Client: What surface of the target does this antibody Fv cover?

Consultant: The target is a BrnT family toxin from Chloroflexota. The binder lies across strands bearing hydrophobic side chains and reaches helices carrying histidines and other polar or basic residues. Every structure and outcome here comes from computation rather than measurement.

Client: Here is the target: MKIEELEWDDQNIEHIAKHEVTPQEVEDVCFGLHISQRVGERRHVLSGQSSAGKYLNVVVERLGGQRFRPITAFEMSDNYKRTYKKRLRGKGGT

And the starting design: VH: QVQLVQSGAEVKKPGASVKVSCKAFGYTFTDYAIHWVRQAPGQGLEWVGWIMPEVDLTNYAQKFQGRVTMTRDTSISTAYMELSRLRSDDTAVYYCARTRSAYSFFEPFPYWGQGTMVTVSS VL: DIQMTQSPSSVSASVGDRVTIACRASQSIGNDLNWYQQRPGKAPQLLIYAASKLQSGVPSRFSGSGSGTDFTLTINSLQPEDFATYYCQQSSGNPATFGGGTKLEIK

Here is the predicted structure of the unmutated complex.
Amino acid sequence: MKIEELEWDDQNIEHIAKHEVTPQEVEDVCFGLHISQRVGERRHVLSGQSSAGKYLNVVVERLGGQRFRPITAFEMSDNYKRTYKKRLRGKGGT
Amino acid sequence: QVQLVQSGAEVKKPGASVKVSCKAFGYTFTDYAIHWVRQAPGQGLEWVGWIMPEVDLTNYAQKFQGRVTMTRDTSISTAYMELSRLRSDDTAVYYCARTRSAYSFFEPFPYWGQGTMVTVSS
Amino acid sequence: DIQMTQSPSSVSASVGDRVTIACRASQSIGNDLNWYQQRPGKAPQLLIYAASKLQSGVPSRFSGSGSGTDFTLTINSLQPEDFATYYCQQSSGNPATFGGGTKLEIK
């Protein structure tokens, strides 16, 4: 999924910090290689890795166009890492 | 001990709504998704949707989109599923179930409520 | 959506028998396949997750195997409490989908 802009405020920065996730790690996932799934009307789960290799799920809400607001982020479970890796191979095929 | 306790059986007429509750015990309610699964008499299991209580995030099966609403009250560790415009083929046992892992949606369900029978008849 | 096909739809067996139940996915789901037992009048209970991993408290006579699209639940030496309906479920993608069930009846 293409994302061009993320909106940050104190509220969402503090929320992801509860899960030991930084805005930079969210940006690594959102602007990097990821898999996306729609969850509800304007929300999506993005699955990917930070630059340091941390496996993250990031929930974003579409604000309009390619502009999104991060809602929460947390590490993948061990079970979901296997699903993510499988789906990532399908996305990256040539 | 993880436990999910659901509200009692309901009898409704076509066109009415029903709201089933699922109270969670023995874990941090906001850390785990709650899935709703129904089972019509003599039939298999049918997924209805899930809620992630921490952020009030929901996802519904397409079949129920526009008729189902999943909510929660984190102060009493309770999830709710409301189904509107009921019809006779909504007669089923409705289960809530919790995911195996925290902060994950795509999981097996090790913990289930006891089920709530909803009967829709004229 | 990923379709899950279970077979057989029912099976009759005796206490002490070995029973196998099959589940097939419409596309590869890796090992993201789970098995549930449902006794009459009760909620489903998780038996096997990740195709072959035994849930805590589940007797070792239950085992799961397979990967990709073809999966099997095996029950060795059936006990009276094992006469129930069994469901497979994929957790690889949204929405979660269940097989149609296999009813295990006493002969």

I number each chain sequentially and mark binder residues HC for heavy chain or LC for light chain. Unmarked residues are the target's. Each trial modifies the working design, the best so far.

Would HC Y103H + HC F106L + LC G30A be a step backward for this binder?

Consultant: Yes, predicted binding worsens. HC H103 keeps target F74 but loses the tyrosine's contact with H19. HC L106 retains Y80 and trades Q37 for a backbone hydrogen bond to N79, while LC A30 settles against K86. HC F105 also leaves F74, so reduced aromatic packing may outweigh the gains.

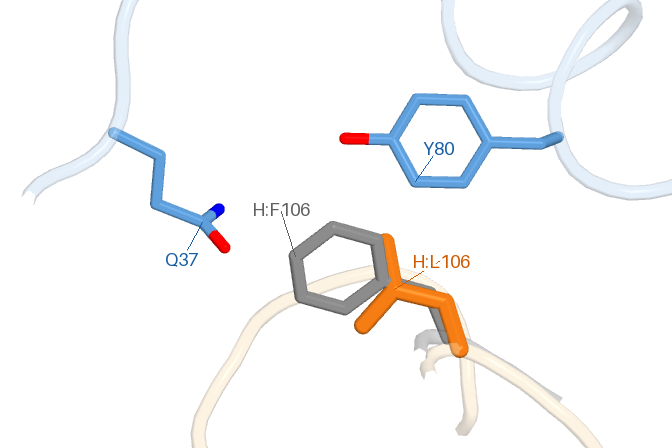
HC F106L near target Q37 and Y80, with the old side chain gray, the new one orange and target residues blue. Only one of the repeated predictions is pictured each time, with dashes for its possible hydrogen bonds; the text goes by what most predictions agree on, which may be fewer bonds.

Client: Tell me plainly whether HC Y103F + HC E107D helps or harms binding.

Consultant: It harms, by prediction. HC F103 rests against target H19 and F74 as tyrosine does, but HC D107 loses the glutamate's hydrogen bond to S77. The shorter acid may not reach in this setting.

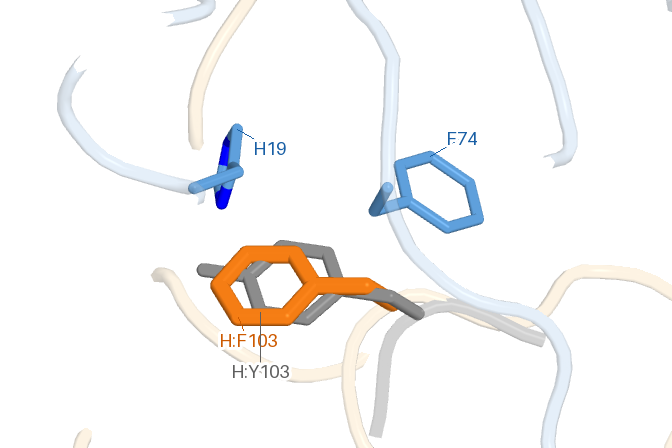
HC Y103F beside target H19 and F74.

Client: Is HC Y103I + LC G30D harmful or helpful to the complex?

Consultant: Very harmful in the model, which finds no reliable binding position. Isoleucine removes the ring lying against target H19 and F74, and aspartate replaces a glycine grazing K86. Losing the ring is a plausible cause, though unproven.

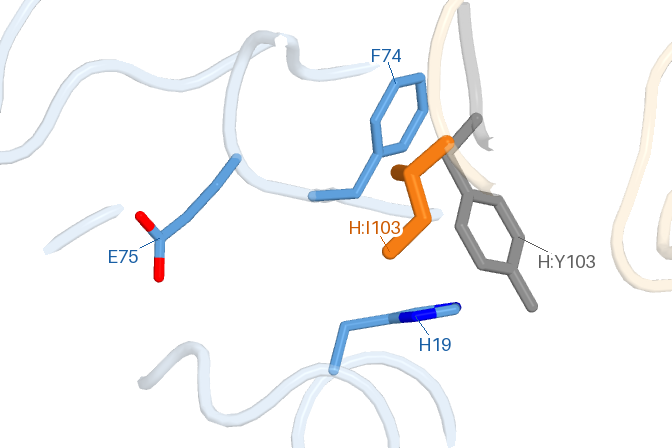
HC Y103I with target H19, F74 and E75.

Client: Would HC L57W + LC S28D set the binder back?

Consultant: Yes, computed binding weakens. HC W57 adds target V39 and V45 to the leucine's R43 and V59, and LC D28 makes a new salt bridge with K86. However, HC W50 loses V39 and HC V55 loses T72, suggesting that the bulky ring displaces its neighbors.

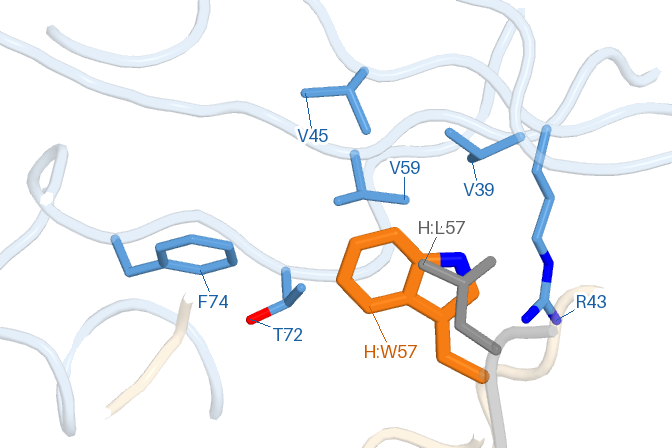
HC L57W among target V39, R43, V45, V59, T72 and F74.

Client: Plainly, does HC F105Y + HC F106S + LC S28H help or harm?

Consultant: It harms predicted binding greatly, leaving the placement uncertain. In the working design, HC F105 covers target V45 and F74, HC F106 meets Q37 and Y80, and LC S28 has no lasting contact. More polar side chains may suit that largely hydrophobic patch poorly.

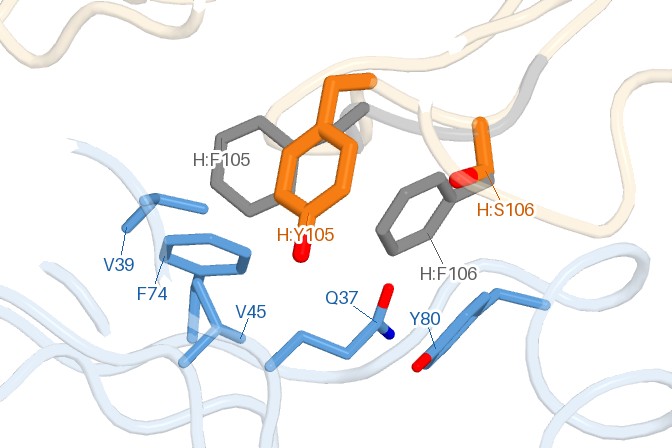
HC F105Y + HC F106S laid onto the earlier design's pose, near target Q37, V45, F74 and Y80.

Client: Is HC L57F + HC Y103V + LC N31F harmful or helpful?

Consultant: Severely harmful, as modelled, with no dependable complex to inspect. Larger rings replace side chains near target R43, V59 and R82, while valine removes the ring on H19 and F74. Either crowding or lost packing could be responsible.

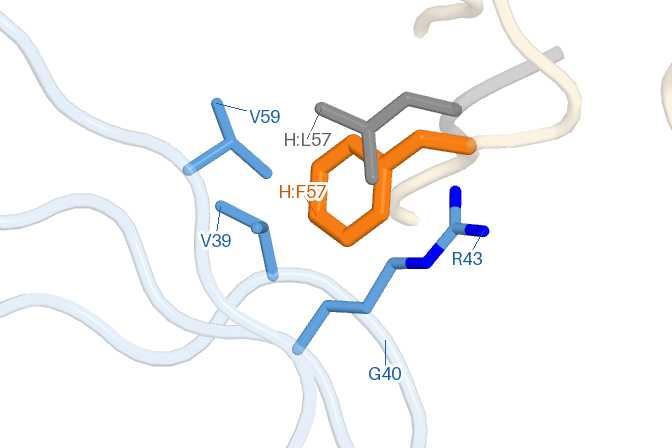
HC L57F laid onto the earlier design's pose, near target V39, G40, R43 and V59.

Client: Would HC Y103I + HC F105M + LC S28D be a step backward?

Consultant: Yes, a large predicted one, and the binder cannot be placed with confidence. The heavy-chain replacements strip the rings from target F74, which probably costs more than an acid near K86 could repay.

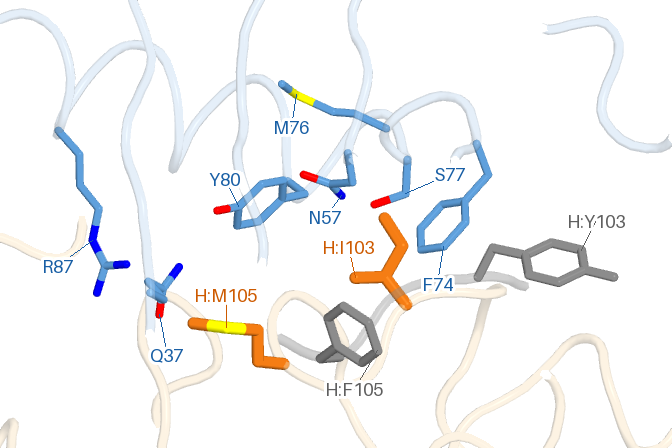
HC Y103I + HC F105M laid onto the earlier design's pose, with target residues including N57, F74 and Y80.

Client: Tell me whether HC Y103K + LC I29R + LC A50W helps or harms.

Consultant: It harms modelled binding. HC K103 keeps target H19 but loses F74, perhaps for want of a flat ring. LC W50 leans on N79, which alanine only grazes, and LC position 29 stays out of contact. LC D32 also loses its hydrogen bond to T83.

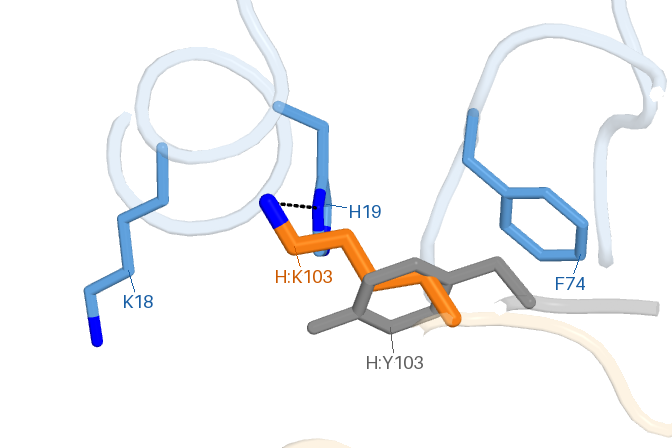
HC Y103K near target K18, H19 and F74.

Client: Is HC N59G + HC F105V + LC N94G harmful or helpful to the complex?

Consultant: Very harmful by prediction, with no trustworthy arrangement. Valine likely cannot span target V45 and F74 as phenylalanine does. The glycines remove side chains near V39 and Q37 and may loosen their loops.

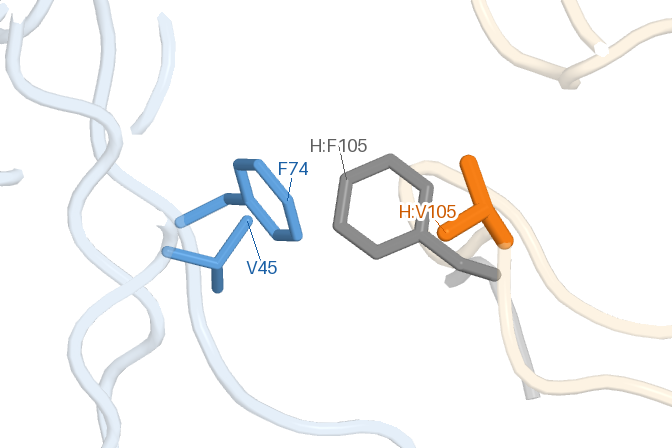
HC F105V beside target V45 and F74.

Client: Would HC F106N + LC G30I + LC D32S be a step backward?

Consultant: No, a predicted step forward, and this becomes the working design. LC I30 lies against target R82 and K86, whose long carbon stems can accommodate a hydrophobic neighbor, whereas glycine only brushes K86. LC position 32 switches its hydrogen bond from T83 to N79. HC N106 keeps Y80, gives up Q37 and gains a backbone hydrogen bond to N79. No replacement can claim the credit alone.

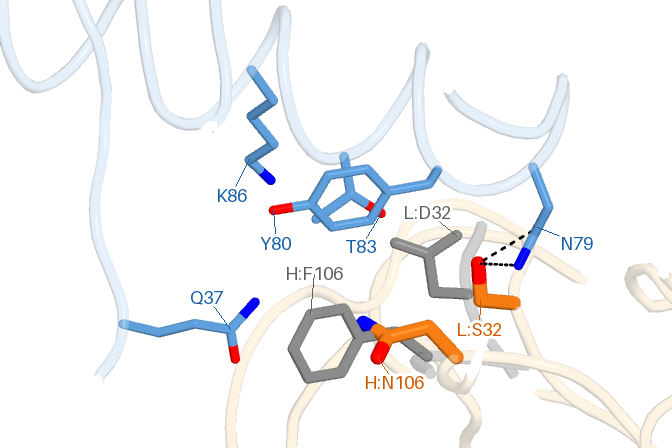
HC F106N + LC D32S with target Q37, N79, Y80, T83 and K86.

Client: Plainly, does LC S28G + LC S32D + LC S91R help or harm?

Consultant: Neither, really, in the prediction, so the working design stays. LC D32 hydrogen-bonds to target T83 instead of N79, possibly an even exchange. The other replacements give up only glancing contacts with K86 and N79.

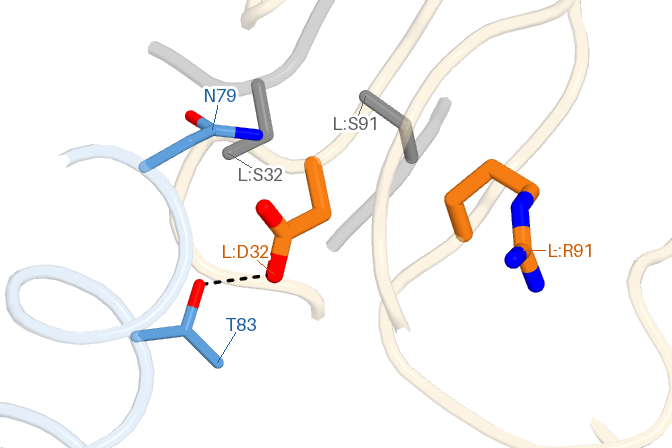
LC S32D + LC S91R near target N79 and T83.

Client: Is HC D56G + HC T99I + HC Y103I harmful or helpful?

Consultant: Strongly harmful as computed, with no settled binding position. Beforehand, HC D56 only skims target R43 and HC T99 has no stable contact. Suspicion falls again on removing the ring from H19 and F74, although altered loop shapes could contribute.

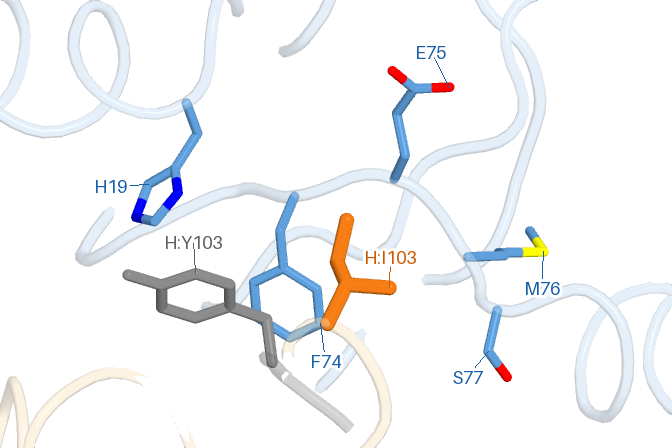
HC Y103I laid onto the earlier design's pose, near target H19, F74, E75, M76 and S77.

Client: Would HC V55G + HC Y103L + LC S92R set the binder back?

Consultant: Yes, expected binding falls sharply, and no credible complex emerges. Glycine removes the side chain against target I71 and T72, leucine replaces the ring on H19 and F74, and arginine adds bulk near T83. Any of these could matter.

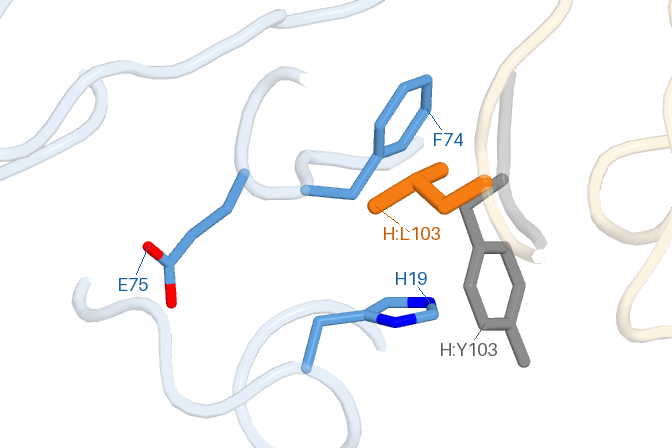
HC Y103L laid onto the earlier design's pose, beside target H19, F74 and E75.

Client: Tell me plainly whether HC S101P + HC Y103F + HC E107D helps or harms.

Consultant: It helps predicted binding, and all three carry forward. HC P101 edges toward target S77, HC F103 keeps H19 and F74, and HC D107 retains the S77 hydrogen bond while adding contact with N79. HC Y103F + HC E107D fares worse in the starting design, so context matters. Proline may shape the loop for the shorter acid, or the replacements already adopted may do so.

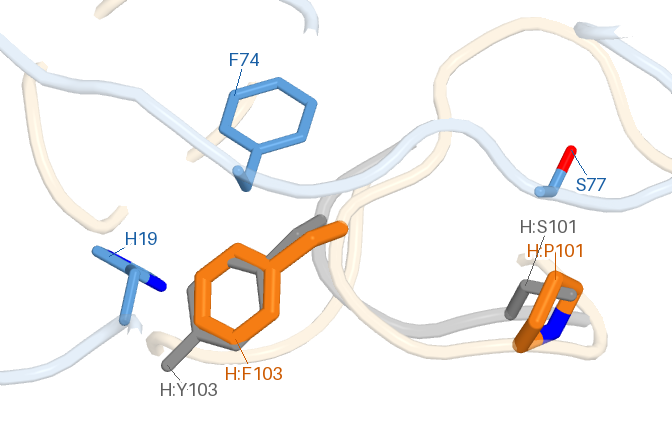
HC Y103F + HC S101P with target H19, F74 and S77.

Client: Is HC D56G + HC F103Y + LC P95R harmful or helpful to the complex?

Consultant: Harmful, the model suggests. HC Y103 still meets target H19 and F74, HC G56 still skims R43, and LC position 95 remains out of contact. HC F105 loses Y80, but contacts at the replaced positions do not explain the decline.

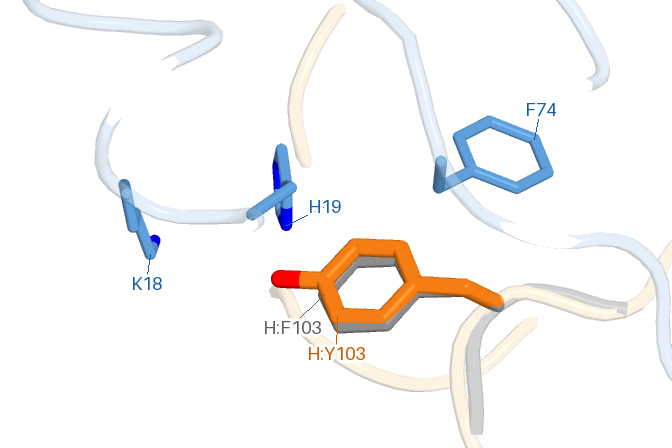
HC F103Y near target K18, H19 and F74.

Client: Would HC A33T + HC D56G + LC N94L be a step backward?

Consultant: Yes, predicted binding worsens. LC L94 loses the asparagine's hydrogen bond to target Q37 and hardly reaches it, while HC position 33 stays off the target. HC D56G recurs from the previous trial, so the acid near R43 may matter despite its faint contact.

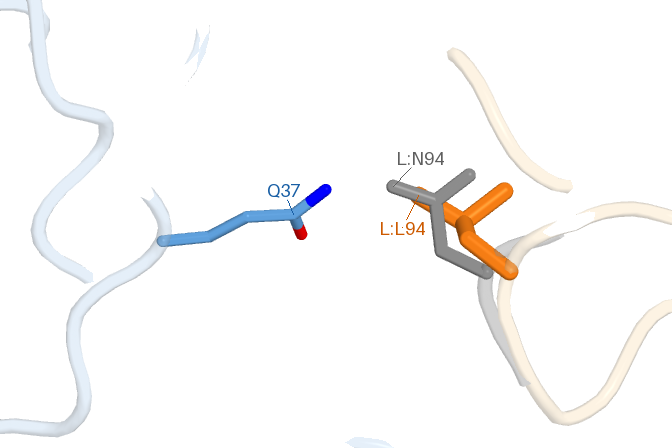
LC N94L beside target Q37.

Client: Does HC V55H + HC F103I + LC N31E help or harm?

Consultant: It harms computed binding greatly. HC H55 gains a hydrogen bond to target H15 but loses the backbone bond to R43. HC I103 keeps F74 without H19. LC E31 gives up the asparagine's hydrogen bond and packing with R82, so opposite charges alone do not guarantee a pairing.

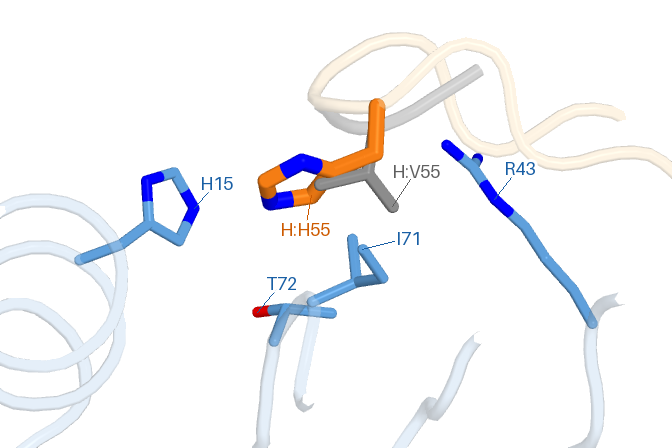
HC V55H among target H15, R43, I71 and T72.

Client: Is LC N94L + LC P95R harmful or helpful?

Consultant: Helpful by prediction, and both are kept. LC L94 now rests against target Q37 in place of the hydrogen bond. LC R95 has no lasting contact, but removing proline may let the loop seat the leucine. Elsewhere, HC F105 gains N57 and HC D107 hydrogen-bonds to N79, while HC W50 leaves V39 and HC N106 leaves Y80. Each replacement appears earlier in a losing trial with HC D56G, so either their pairing or the absence of those other changes may be decisive.

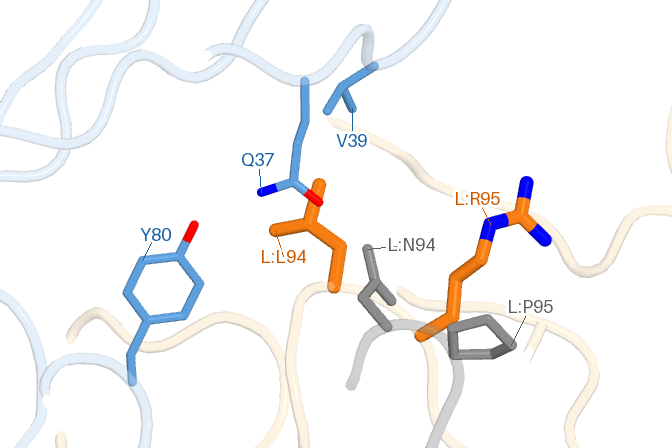
LC N94L + LC P95R near target Q37, V39 and Y80.

Client: Which design is best overall?

Consultant: The one carrying HC S101P + HC Y103F + HC F106N + HC E107D + LC G30I + LC D32S + LC N94L + LC P95R. It is predicted to bind far better than the start, with a confidently modelled interface.

Its sequence is: VH: QVQLVQSGAEVKKPGASVKVSCKAFGYTFTDYAIHWVRQAPGQGLEWVGWIMPEVDLTNYAQKFQGRVTMTRDTSISTAYMELSRLRSDDTAVYYCARTRPAFSFNDPFPYWGQGTMVTVSS VL: DIQMTQSPSSVSASVGDRVTIACRASQSIINSLNWYQQRPGKAPQLLIYAASKLQSGVPSRFSGSGSGTDFTLTINSLQPEDFATYYCQQSSGLRATFGGGTKLEIK

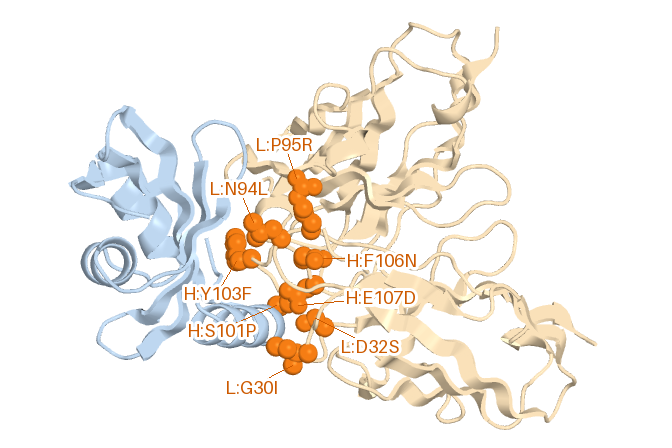
The final complex, with the target pale blue, the binder pale orange and side chains that differ from the start as orange spheres.

Client: What does this target want from a binder?

Consultant: The predictions favor an aromatic core, with HC F103 against target H19 and F74, and HC F105 across V45, N57, F74 and Y80. Beside it, modest hydrophobic side chains fit the strands, HC V55 on I71 and T72 and HC L57 on R43 and V59, while HC E54 hydrogen-bonds to H15 and H19.

Around target S77 and N79, they favor short polar residues, namely HC N106, HC D107 and LC S32, with HC P101 nearby. LC I30 covers R82 and K86, LC N31 hydrogen-bonds to R82, and LC L94, accompanied by LC R95, meets Q37.

They disfavor aliphatic residues, histidine or lysine at HC position 103, replacing HC F105, large rings at HC position 57, and glycine at HC position 56. Because every trial combines replacements, these preferences are inferences from recurring patterns.